A helical minibinder on ribonuclease Z, substitution by substitution

What stands out on this face of ribonuclease Z? An arginine does, a basic residue at the edge of a surface made largely of greasy strands. Everything said here about structure or outcome is calculated by a prediction model; no one has measured binding, so whether any of these designs truly binds is unknown.

Target, ribonuclease Z from Gammaproteobacteria: MGLKIASHVKDISYTSVQPVLVYQDQEMKITALGIPHGDVPCLAYRIETAQGTIVISADQNGSNRAFIPFAKGADILVMPLAIDENADKGSKFMHAAPDVVGKVAAEINPKVLVLNHFMGKGLRLKDQSVNIVKQYYHGQVYTSRDLSCFPDFISQ

Starting minibinder, 64 residues: MSSEERPIQFLIPILIELLRSFGNKDEAEEAIKEVQENIKKGNPPPLFKALIKAVLNYVARESQ

Co-folded model of the target and the binder:
Amino acid sequence: MGLKIASHVKDISYTSVQPVLVYQDQEMKITALGIPHGDVPCLAYRIETAQGTIVISADQNGSNRAFIPFAKGADILVMPLAIDENADKGSKFMHAAPDVVGKVAAEINPKVLVLNHFMGKGLRLKDQSVNIVKQYYHGQVYTSRDLSCFPDFISQ
Amino acid sequence: MSSEERPIQFLIPILIELLRSFGNKDEAEEAIKEVQENIKKGNPPPLFKALIKAVLNYVARESQ
């Protein structure tokens, strides 16, 4: 059996590279982008206003090439940092390690980076992981208390 | 609640935690209290916009 249900993965909208309009009025526009996260659909959100742009990502492993252009221009980027740099391959398949988070944030170059979703051993090693992120991303970095991930936004 | 408001309601807790993350806690706590009172009154769209403005105003102050 394995993980290989490639035809179903290709048909799932969370693998799309095209943002979807979620909400718009005269003051703001919210779009969403599907983020691959194993078999669980996750979303990133982009909130645009005249005062600035906020991008909030669900959990991801950092490999989605569509995420970077979706997030460009963000003043605030919120990214999960669930695992530490020494996590195993399985964990790195599901979550972005600190060096990956740092590199992605550097490419997007937001004014502010907020790191959340610390888990287990990653939480115990939070300070080390944040320092690794800062080797690549040189803007303002904050850590936030963890909130649950953003699964299943479309079906709820 | 309308389908257009469902994503907004989901994002409110995240925005509150962003305000808590950003430095001057007294100003953030006052904004959060005002926002929470409006949630109790059932005014989610103005509440969400106020949170967005508050979050972005902190970034504008911190950027050089």
């Amino acid at each position: 059996m394995g993980l290989k249900i490639a035809s179903h993965v290709k048909d799932i909208s969370y693998t799309s590279v095209q943002p979807v309009l979620v909400y718009q009025d005269q003051e703001m526009k919210i779009t969403a982008l599907g983020i691959p996260h194993g078999d669980v659909p996750c979303l990133a959100y982009r909130i645009e206003t005249a005062q600035g742009t906020i991008v909030i990502s669900a959990d991801q492993n950092g490999s989605n090439r569509a995420f970077i252009p979706f997030a460009k221009g963000a003043d605030i980027l919120v990214m999960p940092l669930a695992i530490d740099e020494n996590a195993d391959k399985g964990s790195k398949f599901m979550h972005a390690a600190p060096d990956v988070v740092g590199k992605v944030a550097a490419e997007i170059n937001p004014k502010v980076l907020v790191l959340n979703h610390f888990m287990g051993k990653g939480l115990r090693l939070k300070d080390q992981s944040v320092n690794i992120v800062k080797q690549y991303y040189h803007g303002q970095v904050y850590t936030s208390r963890d909130l649950s991930c953003f699964p299943d936004f479309i079906s709820q | 609640m309308s389908s257009e408001e469902r994503p907004i309601q989901f994002l409110i807790p995240i925005l509150i935690e962003l305000l808590r993350s950003f430095g001057n806690k007294d100003e953030a706590e006052e904004a959060i209290k005002e926002v929470q009172e409006n949630i109790k009154k059932g005014n989610p769209p103005p509440l969400f916009k106020a949170l967005i403005k508050a979050v972005l105003n902190y970034v504008a102050r911190e950027s050089q």

Where does that arginine lie, and what surrounds it? It is the target's R145, in a loop beside L147 and F150. Nearby strands offer nonpolar V22, I30, I47, I54, I76, V78, V112 and V114, with the aromatic rings of Y23, Y45 and Y142 among them. Acidic D25 and E27 sit at another edge. The binder covers this surface with helix 1 and helix 3. Each mutant below is compared with the best design so far, which at first is the starting design.

1. What happens when two neighbors on helix 1 trade sizes, through the substitutions L18F and F22L? The mutant is predicted to be harmful, and the starting design remains the best design so far. In that design, L18 rests on the target's V78 and V114, while F22 covers I76, V112, V114 and Y142. The model finds no reliable placement for the mutant, so its new contacts cannot be read. The bulkier ring at 18 may fit poorly, but the pair does not show which substitution matters.

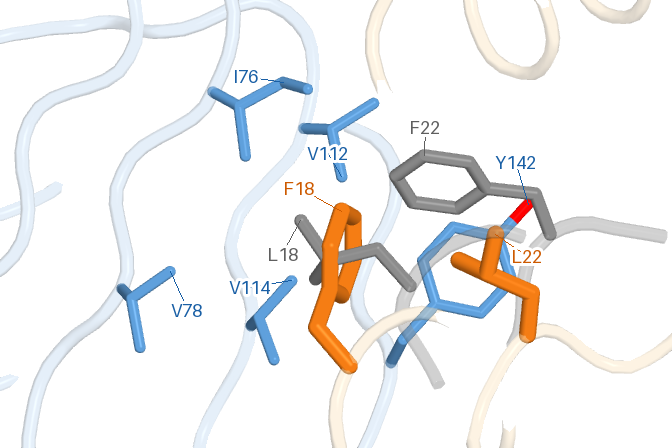
Close-up of L18F and F22L, with old side chains in gray, new ones in orange and the target's I76, V78, V112, V114 and Y142 in blue. These views use one predicted model apiece and draw its polar contacts as dashes; the description keeps to bonds found in a majority of the models.

2. Does the shape of a nonpolar side chain matter in the middle of helix 3, where the substitution is I52L? It is predicted to be tolerated, with affinity about unchanged, and the best design so far stays as it is. I52 sits against the target's I47 and I54; L52 keeps both and adds T49. A few contacts made by I14, V55 and V59 disappear. Leucine and isoleucine are equally greasy and alike in size, which probably explains the small effect.

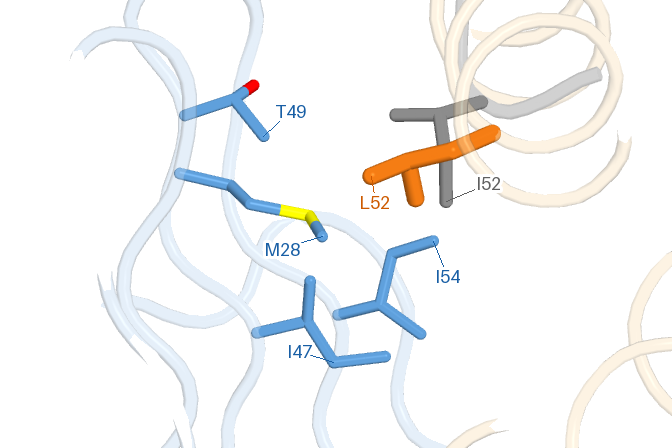
Close-up of I52L with the target's M28, I47, T49 and I54.

3. What if helix 3 gives up a positive charge and, further along, a negative one, through K49A and E62I? Together these substitutions are predicted to be harmless, though no gain appears, and neither is carried forward. K49 forms salt bridges with the target's D25 and E27, and A49 only grazes E27 and M28. Meanwhile I62 settles against Y142, which E62 hardly met. That new nonpolar contact may offset the lost charge pairing, but the two effects are not separated.

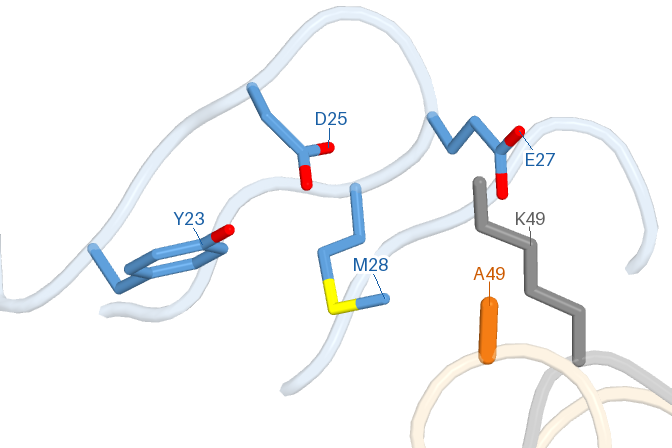
Close-up of K49A with the target's Y23, D25, E27 and M28.

4. Can a charged and a greasy position on helix 3 exchange character, with K53F and L56R? The mutant is predicted to be damaging, so the best design so far is kept. Before the change, K53 pairs with the target's E27 and touches Q51, while L56 lies on Q51, G52 and I54. No dependable arrangement emerges afterward. A likely cost is the arginine's charge beside nonpolar I54, although the loss of K53 could contribute as well.

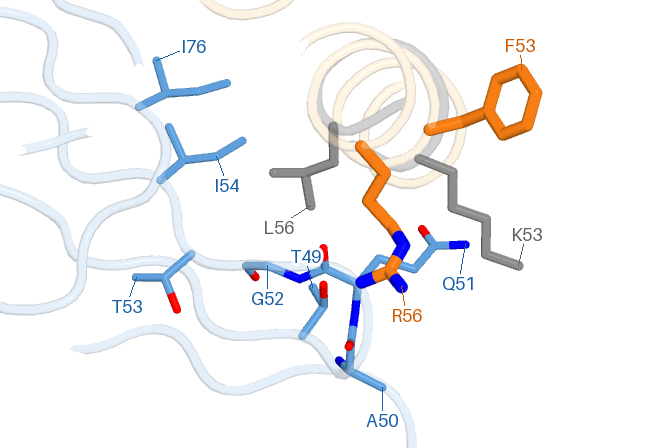
Close-up of K53F and L56R, laid onto the earlier design's pose, with the target's T49, A50, Q51, G52, T53, I54 and I76.

5. How does the binder respond to a ring on each helix, P13F on helix 1 and L56H on helix 3? Predicted affinity is lower, and both substitutions are dropped. P13 only brushes the target's L147, whereas L56 covers Q51, G52 and I54. The mutant's pose is too uncertain to show what replaces those contacts. Histidine is more polar than leucine, which may suit I54 badly, but P13F shares the blame until the two are tested apart.

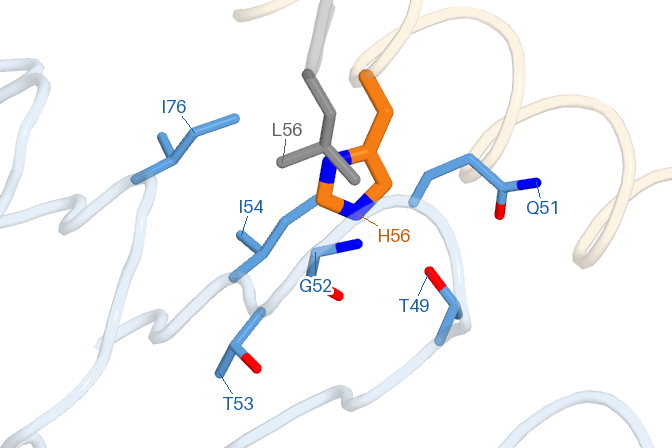
Close-up of L56H with the target's T49, Q51, G52, T53, I54 and I76.

6. What do two basic residues do near the target's arginine, when helix 1 takes P13R and E17K? They are predicted to be harmful as a pair, and the best design so far does not change. E17 starts with a salt bridge to R145 and a contact with L147; P13 lies close to L147 but makes little of it. The model cannot place the mutant with any certainty. Like charges repel, so K17 facing R145 is a plausible problem, with R13 possibly adding to it.

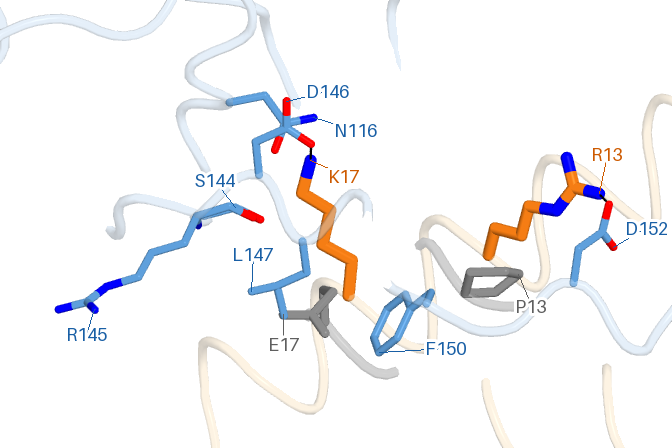
Close-up of P13R and E17K with the target's N116, S144, R145, D146, L147, F150 and D152.

7. Is one basic residue as good as another at position 53, when K53R comes with E62Q on the same helix? The pair is predicted to be tolerated, with no clear change in affinity, and it is not carried forward. K53 forms a salt bridge with the target's E27 and touches Q51. R53 keeps the salt bridge but loses the Q51 contact, and Q62 makes only light contact with Q140 and Y142. Preserving the positive charge near E27 probably helps to keep the balance.

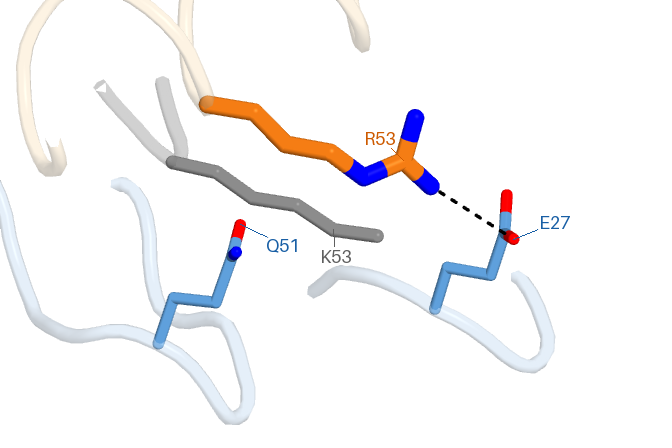
Close-up of K53R with the target's E27 and Q51.

8. Will a different aromatic ring serve near the end of helix 1, where F22H is the only substitution? It is predicted to be damaging, and F22 stays. This phenylalanine lies across the target's I76, V112, V114 and Y142. With histidine, the modelled complex becomes too unsure for its contacts to be trusted. Since this mutant carries a single substitution, the loss belongs to position 22. Histidine's greater polarity is a likely reason, given three nonpolar neighbors.

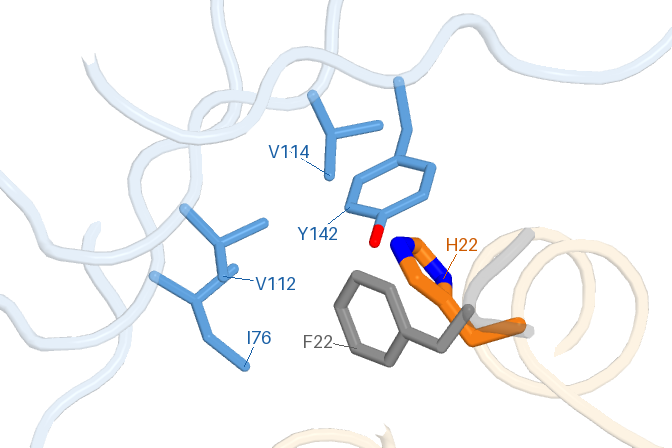
Close-up of F22H with the target's I76, V112, V114 and Y142.

9. What follows from S21K on helix 1 together with V55S on helix 3? Predicted affinity is lower, so the best design so far holds its place. S21 hydrogen-bonds to the target's S144, and V55 presses on I54. Neither new side chain can be located with confidence. Serine at 55 puts a polar group where a greasy one met isoleucine, a probable cost, but the larger, charged K21 may be equally to blame.

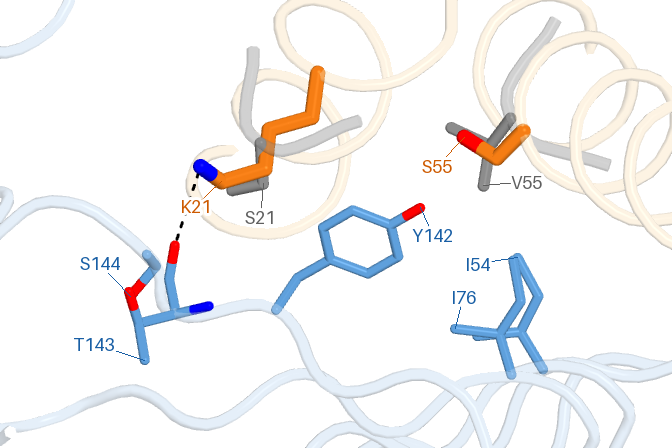
Close-up of S21K and V55S with the target's I54, I76, Y142, T143 and S144.

10. Can the greasy residues be resized on both helices, with F10W on helix 1 and F48L on helix 3? The mutant is predicted to be about as good as before, and the substitutions are not kept. F10 moves from F150 to a W10 that meets the target's V9, L43 and P151. F48 covers M28 and I30, while L48 merely skims I30. Elsewhere, L11 gains I30 and F22 loses I76. Both new side chains remain largely nonpolar, which may be why gains and losses roughly cancel.

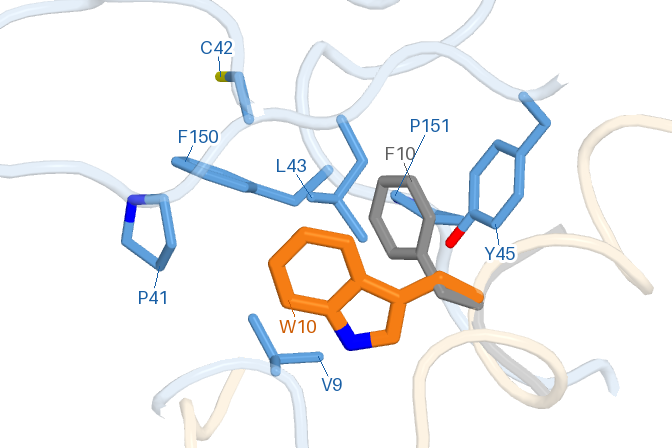
Close-up of F10W, the old binder laid onto the new pose, with the target's V9, P41, C42, L43, Y45, F150 and P151.

11. What if helix 3 takes a tyrosine at one end of its contact surface and an acid at the other, through K49Y and V59D? This is predicted to be harmful, and the best design so far is unchanged. K49 pairs with the target's D25 and E27; V59 touches I76, K111 and V112. The mutant yields no trustworthy pose. An acid beside nonpolar I76 and V112 is a likely burden, even with K111 nearby, but the contribution of Y49 remains unknown.

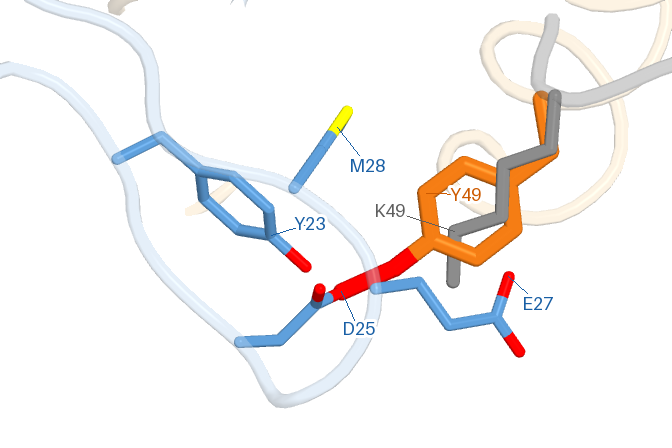
Close-up of K49Y with the target's Y23, D25, E27 and M28.

12. What do two branched side chains do on helix 1, with P7I near its start and L18V further along? Together they are predicted to be strongly advantageous, and both substitutions enter the new best design so far. P7 rests on the target's V22; I7 keeps that contact and adds Y45. V18 holds on to V78 and V114 despite being smaller than leucine. L15 also gains I54 and I56, though F22 loses I76 and V114. Extra nonpolar contact is a reasonable explanation, but the credit cannot be divided.

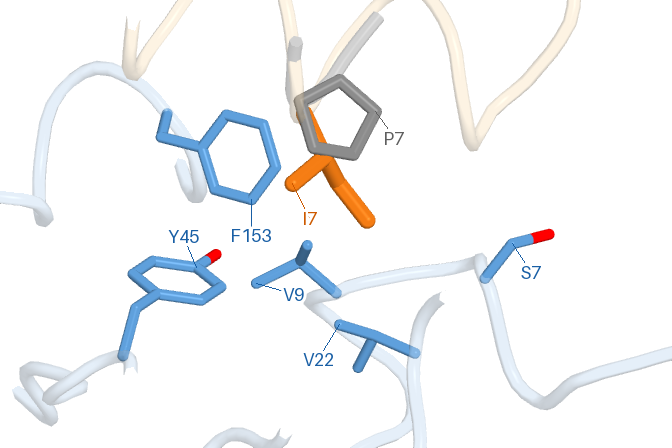
Close-up of P7I with the target's S7, V9, V22, Y45 and F153.

13. How does this improved design take an acid on helix 1 and a greasy residue on helix 3, with S21E and K49I? The mutant is predicted to be severely damaging, and it is set aside. S21 sits against the target's S144, and E21 reaches T143 too. K49 has salt bridges with D25 and E27; I49 lacks them but touches E27, M28 and T49. Y58 also loses a hydrogen bond to Y142. Losing the charge pairing may hurt, yet K49A was tolerated earlier, so the contacts do not fully explain so large a drop.

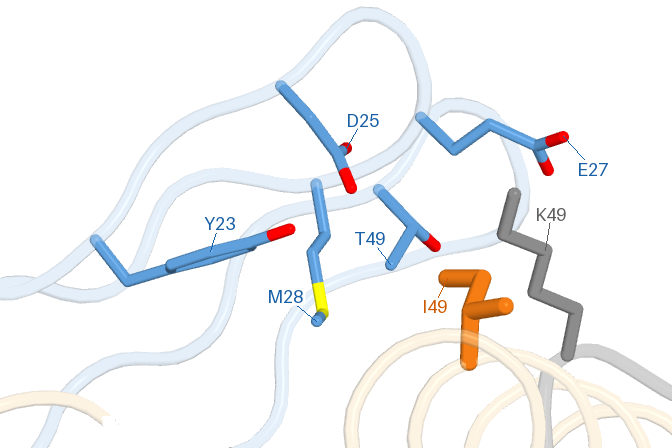
Close-up of K49I with the target's Y23, D25, E27, M28 and T49.

14. Is there room for a much larger ring on helix 1, when V18W is combined with F22L? Predicted affinity is far lower, and the best design so far keeps V18 and F22. The valine lies on the target's V78 and V114, and the phenylalanine on V112 and Y142. No believable placement is found for the mutant. Tryptophan is much bulkier than valine, so crowding is a fair suspicion, though F22L may also take its toll.

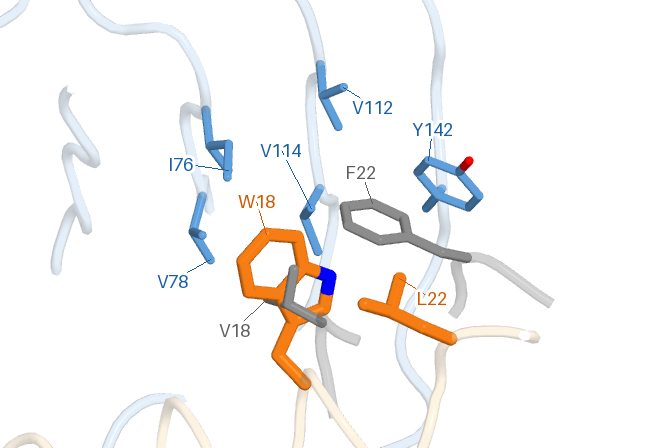
Close-up of V18W and F22L with the target's I76, V78, V112, V114 and Y142.

15. What does an aromatic ring do at position 56 of helix 3, with L56F alone? It is predicted to be advantageous, and F56 joins the best design so far. L56 covers the target's Q51, G52 and I54. F56 keeps all three and extends to T53, D75 and I76. The larger nonpolar surface is the likely benefit, and here a single substitution earns the credit. The gain comes even though L15 loses I54 and I56, and E17 loses its salt bridge with R145.

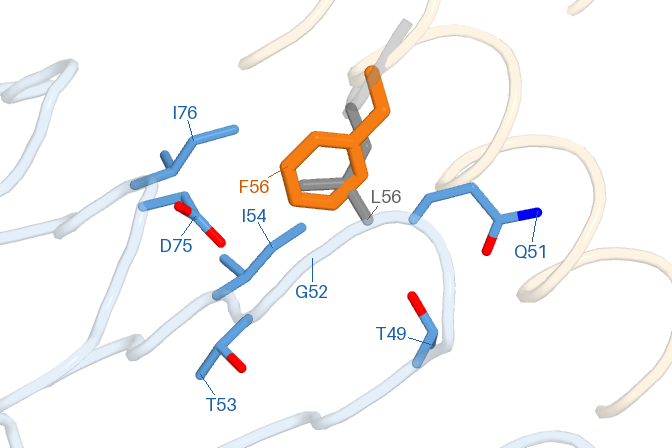
Close-up of L56F with the target's T49, Q51, G52, T53, I54, D75 and I76.

16. Does the negative charge near the start of helix 1 matter, when the substitution is E4Q? It is predicted to be harmless but brings no real gain, so E4 is retained. The glutamate only grazes the target's V22 and Y23, while Q4 makes firmer contact with both. Neither partner carries a charge, which may be why removing one from the binder changes so little.

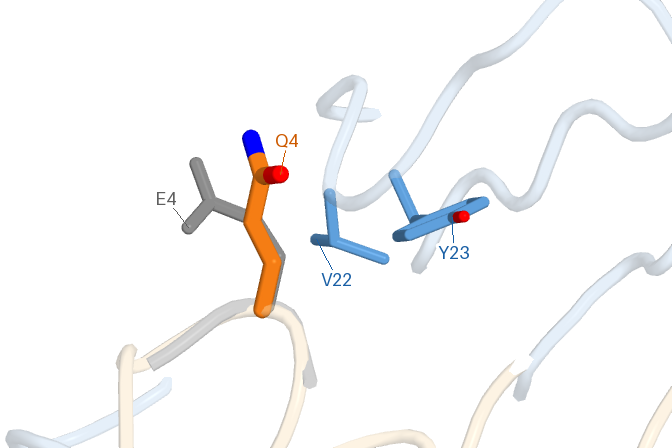
Close-up of E4Q with the target's V22 and Y23.

17. Can helix 3 be trimmed at two places, through P45A and I52V? The mutant is predicted to be very harmful, and both original residues stay. P45 touches the target's Y23, and so does A45. I52 lies on T49, while V52 contacts I47, T49 and I54. On paper that is no loss, but the binder also settles in a different pose, so the local contacts do not explain the result. Nor can it be assigned to either substitution.

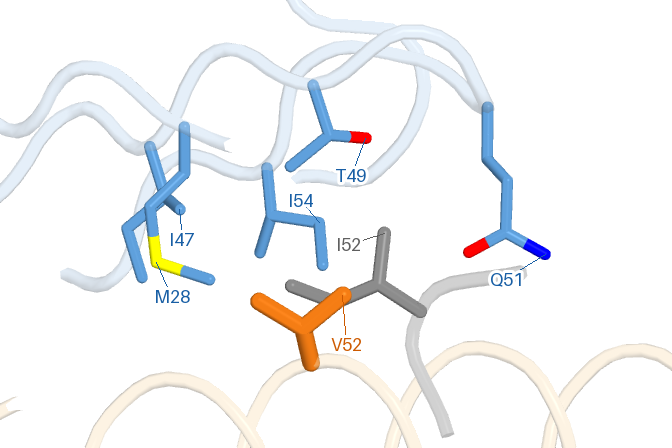
Close-up of I52V with the target's M28, I47, T49, Q51 and I54.

18. What does the proline within helix 1 contribute, when P13A is the only substitution? Replacing it is predicted to be damaging, so P13 remains. In the best design so far it has no lasting contact with the target, whereas A13 touches F153. L11 gains I30 as I8 loses it. These contacts give no clear reason for the lower predicted affinity, but the effect can be assigned to this position.

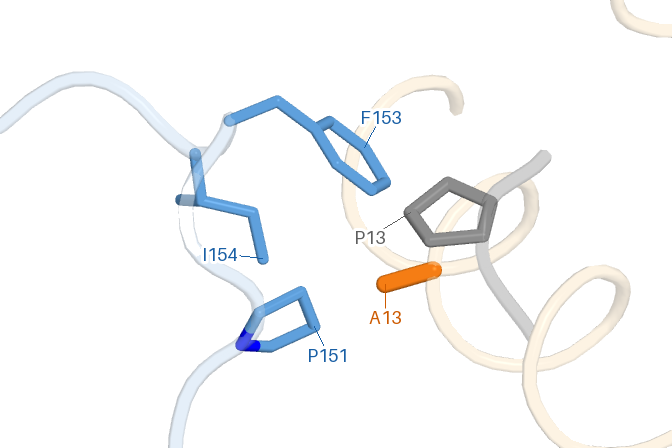
Close-up of P13A with the target's P151, F153 and I154.

19. What comes of adding a ring on helix 1 and removing one on helix 3, with Q9Y and F48L? The pair is predicted to be helpful, and both substitutions are carried forward. Q9 has no stable partner on the target, and Y9 comes only lightly against I154. F48 touches M28 and I47; L48 keeps M28. L11, however, now reaches I30 and I47. The smaller leucine may leave space for that, but the gain still belongs to the pair.

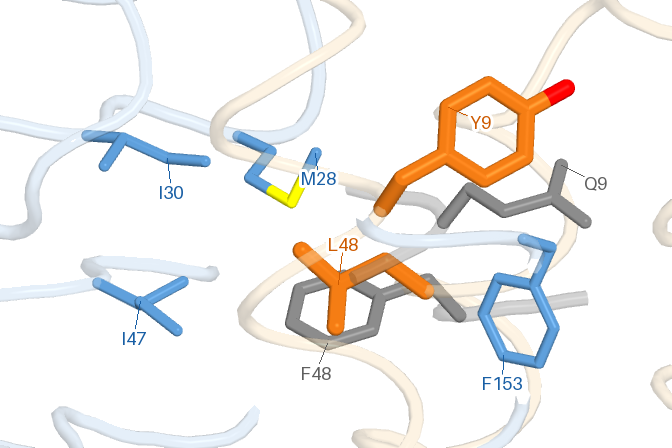
Close-up of Q9Y and F48L with the target's M28, I30, I47 and F153.

Which design finishes ahead? It is the last mutant, which carries P7I, Q9Y, L18V, F48L and L56F, and its predicted affinity is far higher than that of the starting design.

Final design: MSSEERIIYFLIPILIEVLRSFGNKDEAEEAIKEVQENIKKGNPPPLLKALIKAVFNYVARESQ

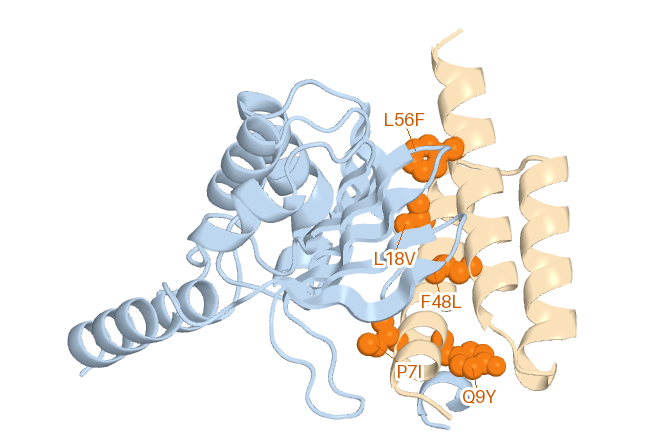
The whole final complex, with the target in pale blue, the binder in pale orange and the side chains that differ from the start as orange spheres.

What does this target want from a binder? The predictions favor two helices that present mostly nonpolar side chains to its strands. Position 56 gives the clearest lesson: phenylalanine, spread over Q51 through I54 and on to D75 and I76, is favored over leucine, while mutants with arginine or histidine there fare worse. Position 22 favors phenylalanine near Y142; histidine alone is harmful, and leucine appears only in losing pairs.

Which other greasy positions matter? On helix 1, isoleucine at 7 and valine at 18 are favored as a pair, while the mutants with larger rings at 18 do poorly. L11 links I30, Y45 and I47 in the final design. On helix 3, position 52 accepts leucine as well as isoleucine, and leucine at 48 is favored alongside Y9. P13 is worth keeping, although its contacts do not say why.

Where does charge belong? A basic residue at 53 suits E27, and lysine at 49 can pair with D25 and E27, though the tolerated K49A mutant warns against calling that pairing essential. Near R145, an acid at 17 is the sensible choice, since the mutant with lysine there loses affinity in the model, but its salt bridge is not indispensable.

What is best avoided? The predictions speak against polar or charged side chains facing I54, I76 and V112, and against oversized rings near V78 and V114. Serine at 21 is also the safer choice, as both mutants that replace it with a charged residue do worse. Where substitutions were tested only in pairs, these remain leads to test one at a time.